Side-chain changes in a nanobody against an MPN domain protein

The target, an MPN domain-containing protein from Rhodospirillales, possibly one domain of it: MTAGPPIRLTRAVLGAVCAHARAALPAECCGLLLGPAGAPVLADEAVASANLAPAGGLDAFEIDTALHLALQRRARDAGRRILGLYHSHPGGLPIPSARDRAGAWDHGLVWLIVGDGGIVRAWRPGVHGFTEAAVEVDP

The starting nanobody: QVQLQESGGGLVQAGGSLRLSCAVSGISVSRLRMYWYRQAPGKQRELVAIILTSGSTLYADSAKGRFTISRDNTKNTVYLQMDNLKPEDTAVYYCNAFNSGNRYWGQGTQVTVSS

Here is the predicted structure of the unmutated complex.
Amino acid sequence: MTAGPPIRLTRAVLGAVCAHARAALPAECCGLLLGPAGAPVLADEAVASANLAPAGGLDAFEIDTALHLALQRRARDAGRRILGLYHSHPGGLPIPSARDRAGAWDHGLVWLIVGDGGIVRAWRPGVHGFTEAAVEVDP
Amino acid sequence: QVQLQESGGGLVQAGGSLRLSCAVSGISVSRLRMYWYRQAPGKQRELVAIILTSGSTLYADSAKGRFTISRDNTKNTVYLQMDNLKPEDTAVYYCNAFNSGNRYWGQGTQVTVSS
Repeated sequence: MTAGPPIRLTRAVLGAVCAHARAALPAECCGLLLGPAGAPVLADEAVASANLAPAGGLDAFEIDTALHLALQRRARDAGRRILGLYHSHPGGLPIPSARDRAGAWDHGLVWLIVGDGGIVRAWRPGVHGFTEAAVEVDP
Repeated sequence: QVQLQESGGGLVQAGGSLRLSCAVSGISVSRLRMYWYRQAPGKQRELVAIILTSGSTLYADSAKGRFTISRDNTKNTVYLQMDNLKPEDTAVYYCNAFNSGNRYWGQGTQVTVSS
């Protein structure tokens, strides 16, 4: 069941997210999604993060905190927002794991998850867990 | 199992100070990366300060020079000392912890700075 409006991505963002997921194998990749403040949501920039999770990031992800702080400043200064994050599930489904559910307390953020075969699905966290959002890709 | 509880918020005049606490149960704070975030009304949540397991700290530009994050391993508590408070520091402040791919969040504590 899809909840709320679709998540729009530029072709460049989709390409960058998928390329990062492939390059990080067998580890999870992760990064942040940026775009204009306001609605509708349009992610027009993806910024790759080193995955700081332990054990080489094979089954978890953590965004680089220095990068997060830098992007927070840059987005504020440019009238943009950090819209969400992306990460991959190497060899797995593009759906939230139990660990993703436990870590997703900021319900204003969108999550893109890249599964096996480069399949991308988008999710919005809520009080009762994640609800899938349709992905729309701009030309 | 792991729980975080913030306290120490309140109403304070501009120029004043507050110390926020994040009491941790279920795991030693020495094994955690600990974060303070804040969210002002109508604004996106922002990262304020981090203390790594090594004890190294990082600060957002808005916090540098005024806020200090610290850790007391014997009390299993992380602090955010906030000095020279300004009305724009008004927000709900949240602590967050990361350990081995798991993330934990507190419920938040309100800080209100009057002019």

The site included a helical face bearing the target's Thr65, Ala66, His68, Leu69, Gln72 and Arg73, a neighbouring loop with Pro54, Phe61 and Glu62, and a stretch from Arg99 to Asp106. At the start, the binder's CDR1 met Glu62 and Thr65, CDR2 and the framework covered the helical face, and CDR3 reached Pro54, Glu62 and Arg99. Residues are numbered sequentially along each chain, without an antibody numbering scheme.

All structures and effects on binding were computed rather than measured, and may be mistaken. Each design was made from the baseline, the best design up to that point, and compared with it.

The first design was L58E/S100G. The binder's Leu58, in CDR2, had grazed the target's Thr65, Ala66 and Leu69, while Ser100 in CDR3 made a backbone hydrogen bond to the target's Arg99. The pair gave a predicted loss, and no reliable binding pose emerged. A charge beside a largely nonpolar patch or a looser CDR3 could each have been responsible.

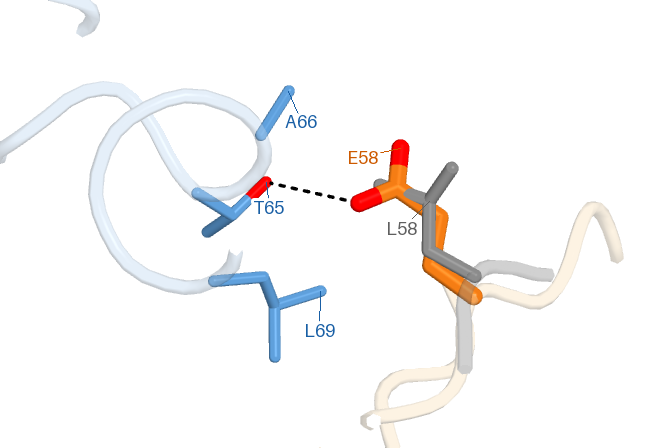
L58E near the target's Thr65, Ala66 and Leu69, with the old side chain in gray, the new one in orange and target residues in blue. Only one of the repeated predictions is pictured each time, with dashes for its possible hydrogen bonds; the description keeps to bonds found in a majority of the models.

G101A added a methyl group in CDR3, where the backbone of Gly101 had hydrogen-bonded to the target's Arg99. A loss was predicted, with the binder's placement left uncertain. Glycine permits backbone angles that other residues resist, and the loop may have needed them.

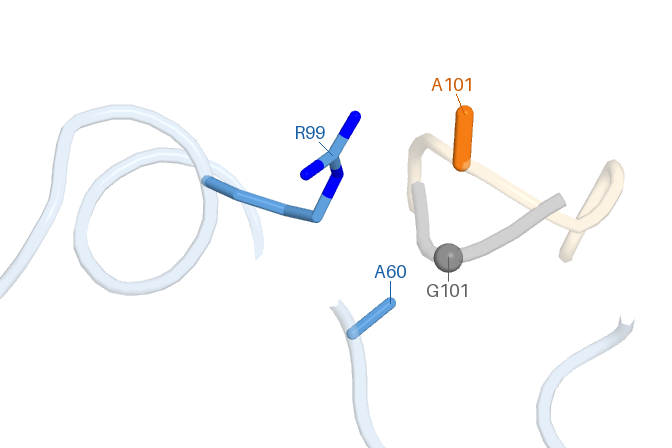
G101A with the target's Ala60 and Arg99.

Y35R/F98Y altered two aromatic residues. Tyr35 in CDR1 had hydrogen-bonded to the target's Glu62 and rested on Thr65, and Phe98 in CDR3 lay against the target's Pro54 and Glu62. The result was a predicted loss without a dependable pose. Arginine might have seemed a natural partner for Glu62, but neither change could be judged separately.

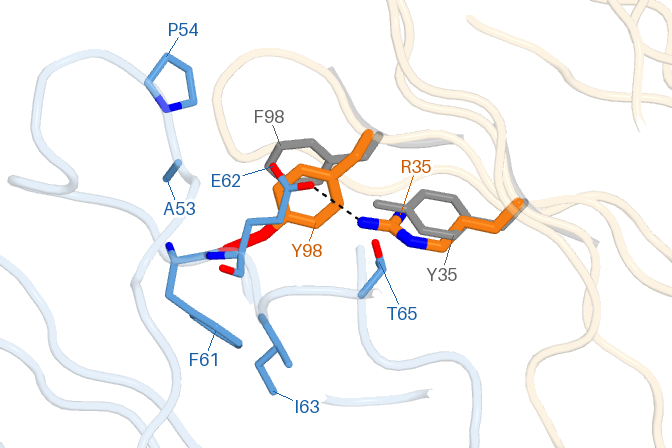
Y35R/F98Y among the target's Pro54, Phe61, Glu62 and Thr65.

In R103Y, a ring replaced a CDR3 arginine that had only brushed the target's Glu62, Ala102 and Gly103. This brought a predicted loss, and the complex could not be modelled with confidence. The position may have preferred a flexible, positive side chain near the acidic Glu62.

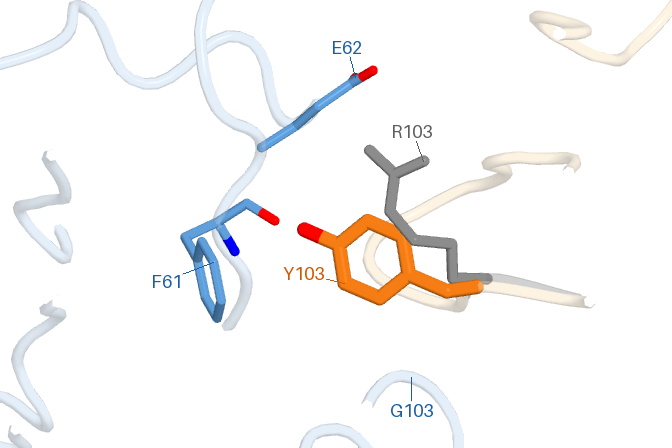
R103Y laid onto the baseline's pose, beside the target's Phe61, Glu62 and Gly103.

Y35Q/S100N introduced amides in place of the binder's Tyr35, which touched the target's Glu62 and Thr65, and Ser100, whose backbone bonded to Arg99. The predicted gain was large, and this design became the baseline. Gln35 both hydrogen-bonded to Thr65 and leaned on it, while Asn100 kept the backbone bond and added contact with the target's Pro54. The binder's Phe98 also reached Thr65, and its Arg103 met Phe61, although its Lys64 came near the like-charged Arg73. A slimmer residue at 35 may have let the loops settle, but the credit belonged to the pair.

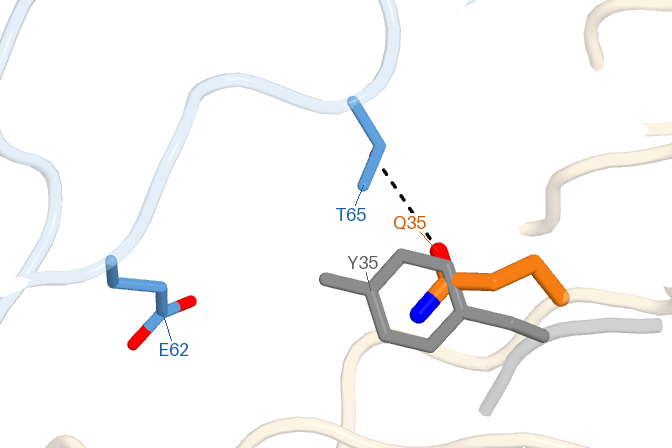
Y35Q with the target's Glu62 and Thr65.

G101A was then tried on this baseline, where Gly101 lightly touched the target's Ala53, Pro54, Ala60, Phe61, Glu62 and Arg99. It produced a large predicted loss and no trustworthy pose. With so many neighbours, even a methyl group may have been too much.

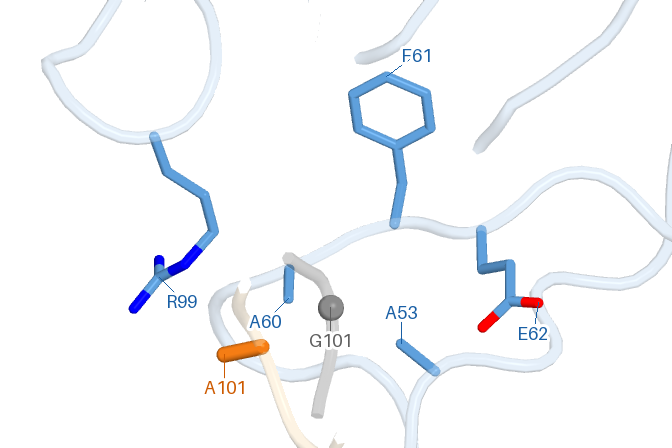
G101A surrounded by the target's Ala53, Ala60, Phe61, Glu62 and Arg99.

N100V exchanged the CDR3 asparagine, which lay on the target's Pro54 and bonded through its backbone to Arg99, for a hydrophobic residue. A large loss was predicted, and the pose became uncertain. Valine could in principle sit against proline, but its branching next to the backbone may have opposed the loop's shape.

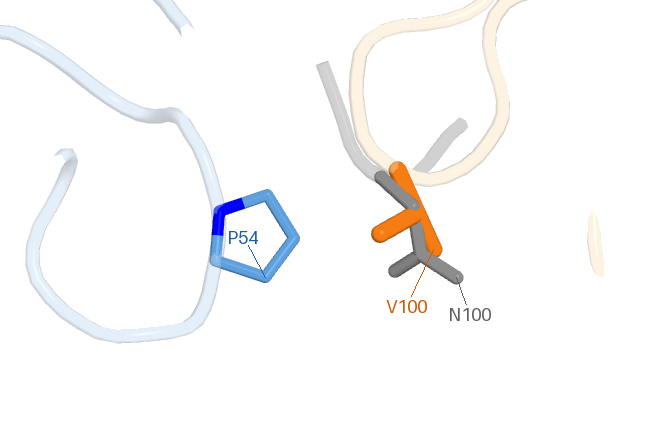
N100V beside the target's Pro54.

R33P/R103G removed two arginines. Arg33 in CDR1 had formed a salt bridge with the target's Glu62, and the binder's Arg103 had pressed against the target's Phe61 and Gly103. Together the changes caused a large predicted loss, with no reliable complex. Proline restricts the backbone and glycine leaves no side chain for contact, so either could have contributed.

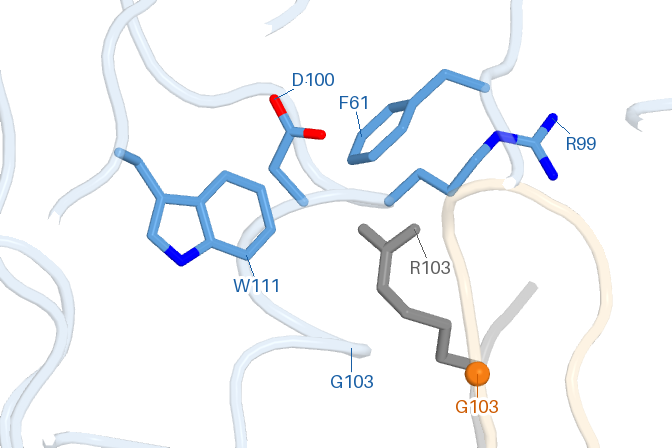
R103G laid onto the baseline's pose, near the target's Phe61, Arg99 and Gly103.

R103K changed only the CDR3 arginine that touched the target's Phe61 and Gly103, keeping its charge. This was a predicted gain and was carried forward. Lys103 stayed against Phe61 and added a hydrogen bond to its backbone, while the binder's Arg33 gained one to the backbone of the target's Ile63. Lysine's compact tip probably reached the carbonyl more easily than arginine's broad one, with its carbon chain still providing packing.

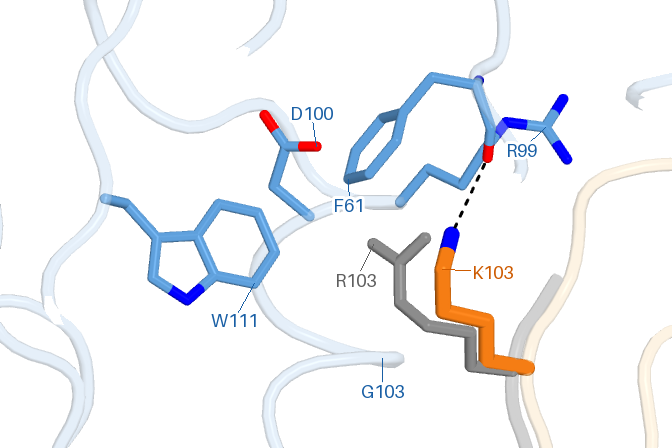
R103K with the target's Phe61, Arg99, Asp100, Gly103 and Trp111.

R33N shortened the binder's Arg33, which by now had a salt bridge with the target's Glu62 and hydrogen bonds to Thr65 and the Ile63 backbone. Predicted binding was essentially unchanged, so the baseline stayed. Asn33 only grazed Glu62, and the binder's Lys103 lost its hydrogen bond, but framework residues Tyr37 and Arg45 picked up contacts with the target's Trp105. These may have compensated, and the salt bridge appeared dispensable.

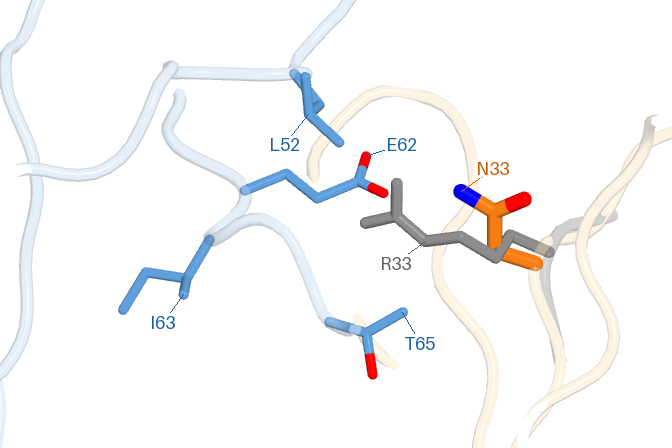
R33N near the target's Leu52, Glu62, Ile63 and Thr65.

R33Y put a ring in place of the same arginine and its bonds to the target's Glu62, Ile63 and Thr65. Here the predicted loss was large, and no convincing pose was found. Since neutral asparagine had been tolerated, tyrosine's rigid bulk was a likelier cause than the missing charge.

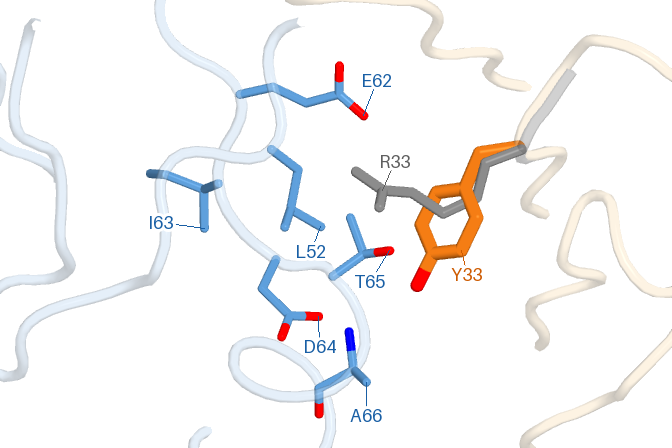
R33Y laid onto the baseline's pose, among the target's Leu52, Glu62, Asp64 and Thr65.

L58N/F98S made two hydrophobic binder residues polar. Leu58 had rested on the target's Ala66, and Phe98 on Glu62 and Thr65. A large predicted loss followed. Asn58 lay against Leu69 instead, Ser98 scarcely reached Glu62, and the binder's Gln35 lost its hold on Thr65. New framework contacts with the target's Trp105 and Asp106 did not make up for this. Removing the ring may have left the centre underfilled, though the change at 58 could also have mattered.

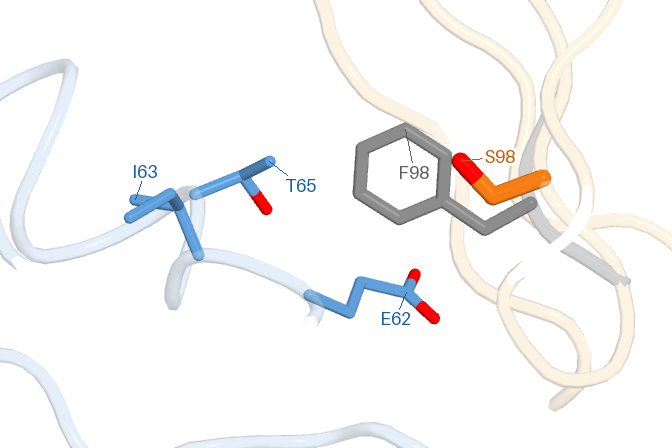
F98S with the target's Glu62, Ile63 and Thr65.

F98I/N102G changed two CDR3 residues: Phe98, against the target's Glu62 and Thr65, and Asn102, hydrogen-bonded to Arg99. The design showed a large predicted loss and could not be placed reliably. It gave up both a flat ring and a polar side chain, and their effects could not be separated.

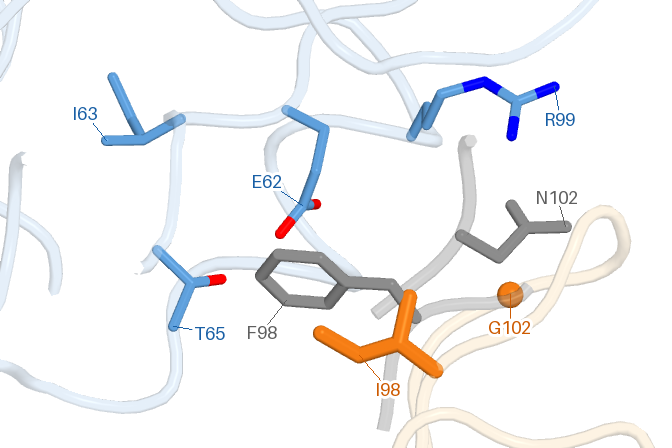
F98I/N102G with the target's Glu62, Ile63, Thr65 and Arg99.

S28T/G101A combined a change at Ser28 in CDR1, which had no consistent target contact, with one at Gly101, which skimmed the target's Pro54, Ala60, Phe61, Glu62 and Arg99. The outcome was a large predicted loss, again with an unresolved pose. Alanine was the likelier cause, having twice given a loss on its own.

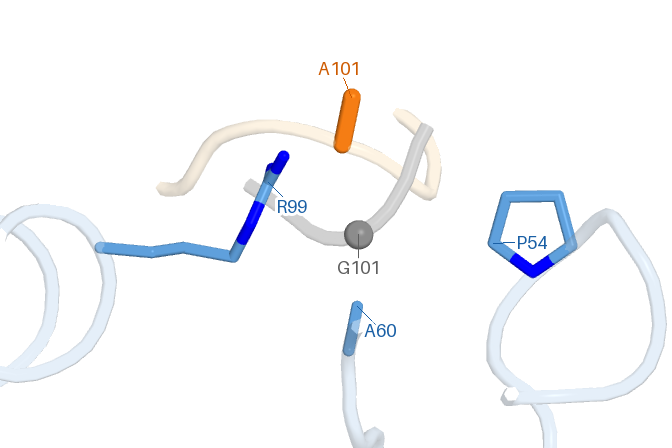
G101A near the target's Pro54, Ala60 and Arg99.

N102S shortened the CDR3 residue that hydrogen-bonded to the target's Arg99. It led to a predicted loss. Ser102 still made that bond, but packing was lost between the binder's Gln35 and the target's Thr65, and between Lys103 and the target's Phe61. Reaching Arg99 with a shorter side chain may have shifted the binder.

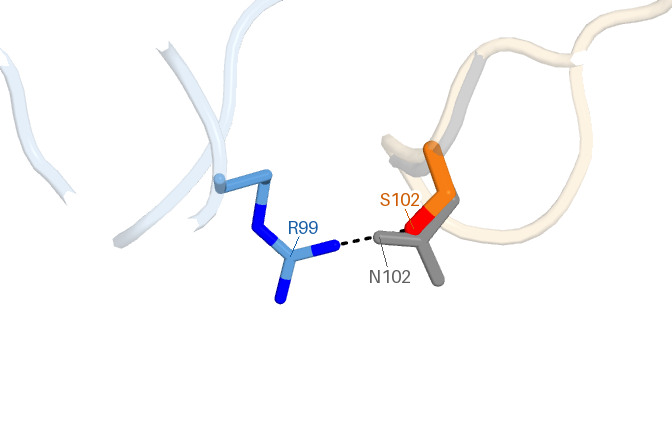
N102S beside the target's Arg99.

F98H offered a smaller, polar ring where the binder's Phe98 had lain against the target's Glu62 and Thr65. A gain was predicted, making this the new baseline. His98 kept only the Glu62 contact, and the binder's Arg33 left Glu62 and Ile63, pairing with the target's Asp64 instead. Histidine may have suited an acidic neighbour better while preserving a flat ring, although the contacts alone did not explain the gain.

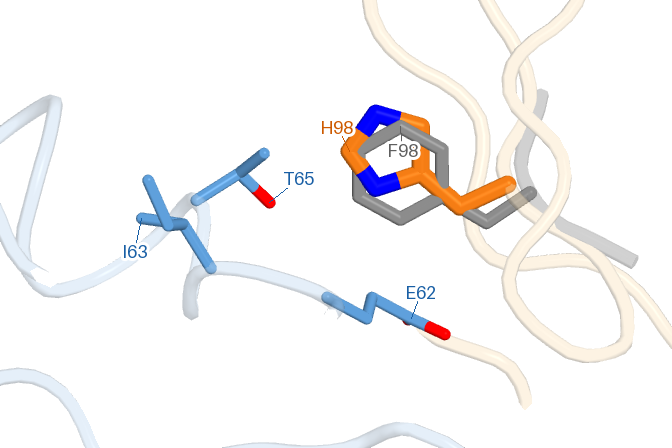
F98H with the target's Glu62, Ile63 and Thr65.

Q35L/Y59G replaced the binder's Gln35, which hydrogen-bonded to and rested on the target's Thr65, and Tyr59 in CDR2, which just touched Leu69. This gave a large predicted loss and no credible pose. Leucine could not supply the hydrogen bond, while glycine may have weakened the strand following the CDR2 loop, so the cause remained ambiguous.

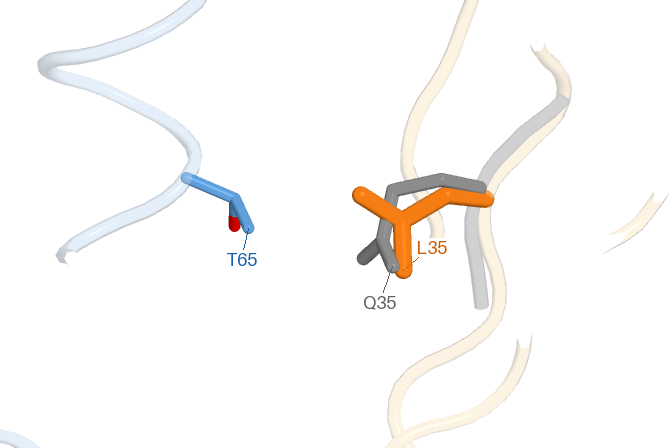
Q35L beside the target's Thr65.

The best design overall carried Y35Q/F98H/S100N/R103K. It showed a large predicted gain over the start and a confidently modelled interface.

Its sequence: QVQLQESGGGLVQAGGSLRLSCAVSGISVSRLRMQWYRQAPGKQRELVAIILTSGSTLYADSAKGRFTISRDNTKNTVYLQMDNLKPEDTAVYYCNAHNNGNKYWGQGTQVTVSS

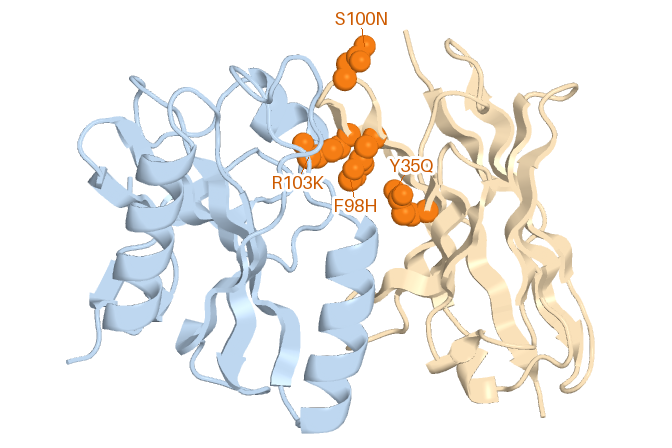
The final complex, with the target in pale blue, the binder in pale orange and side chains that differ from the start as orange spheres.

For this target, the predictions favored a closely fitted, mostly polar set of loop residues. In CDR3, that meant histidine at 98 against the target's Glu62, glycine at 101, asparagine at 102 bonding to Arg99, and lysine at 103 meeting Phe61 and its backbone. Glutamine at 35, bonding to the target's Thr65, and asparagine at 100, against Pro54, were favored as a pair. Position 33 accepted either flexible arginine or small, polar asparagine.

The rest of the modelled interface came from CDR2 and the framework. The binder's hydrophobic Leu47, Ile50 and Leu58 covered the target's helical face from Thr65 to Leu69, its acidic Glu46 and Asp61 paired with the target's Arg76 and Arg73, and its Trp105 met the target's own Trp105. Of these, only Leu58 was varied, and never alone, so their individual importance remained untested.

The predictions disfavored even a methyl group at binder position 101, tyrosine at 33 or 103, valine at 100 and shortening Asn102 to serine. They rewarded the fit of particular side chains more reliably than added bulk or a greater number of contacts.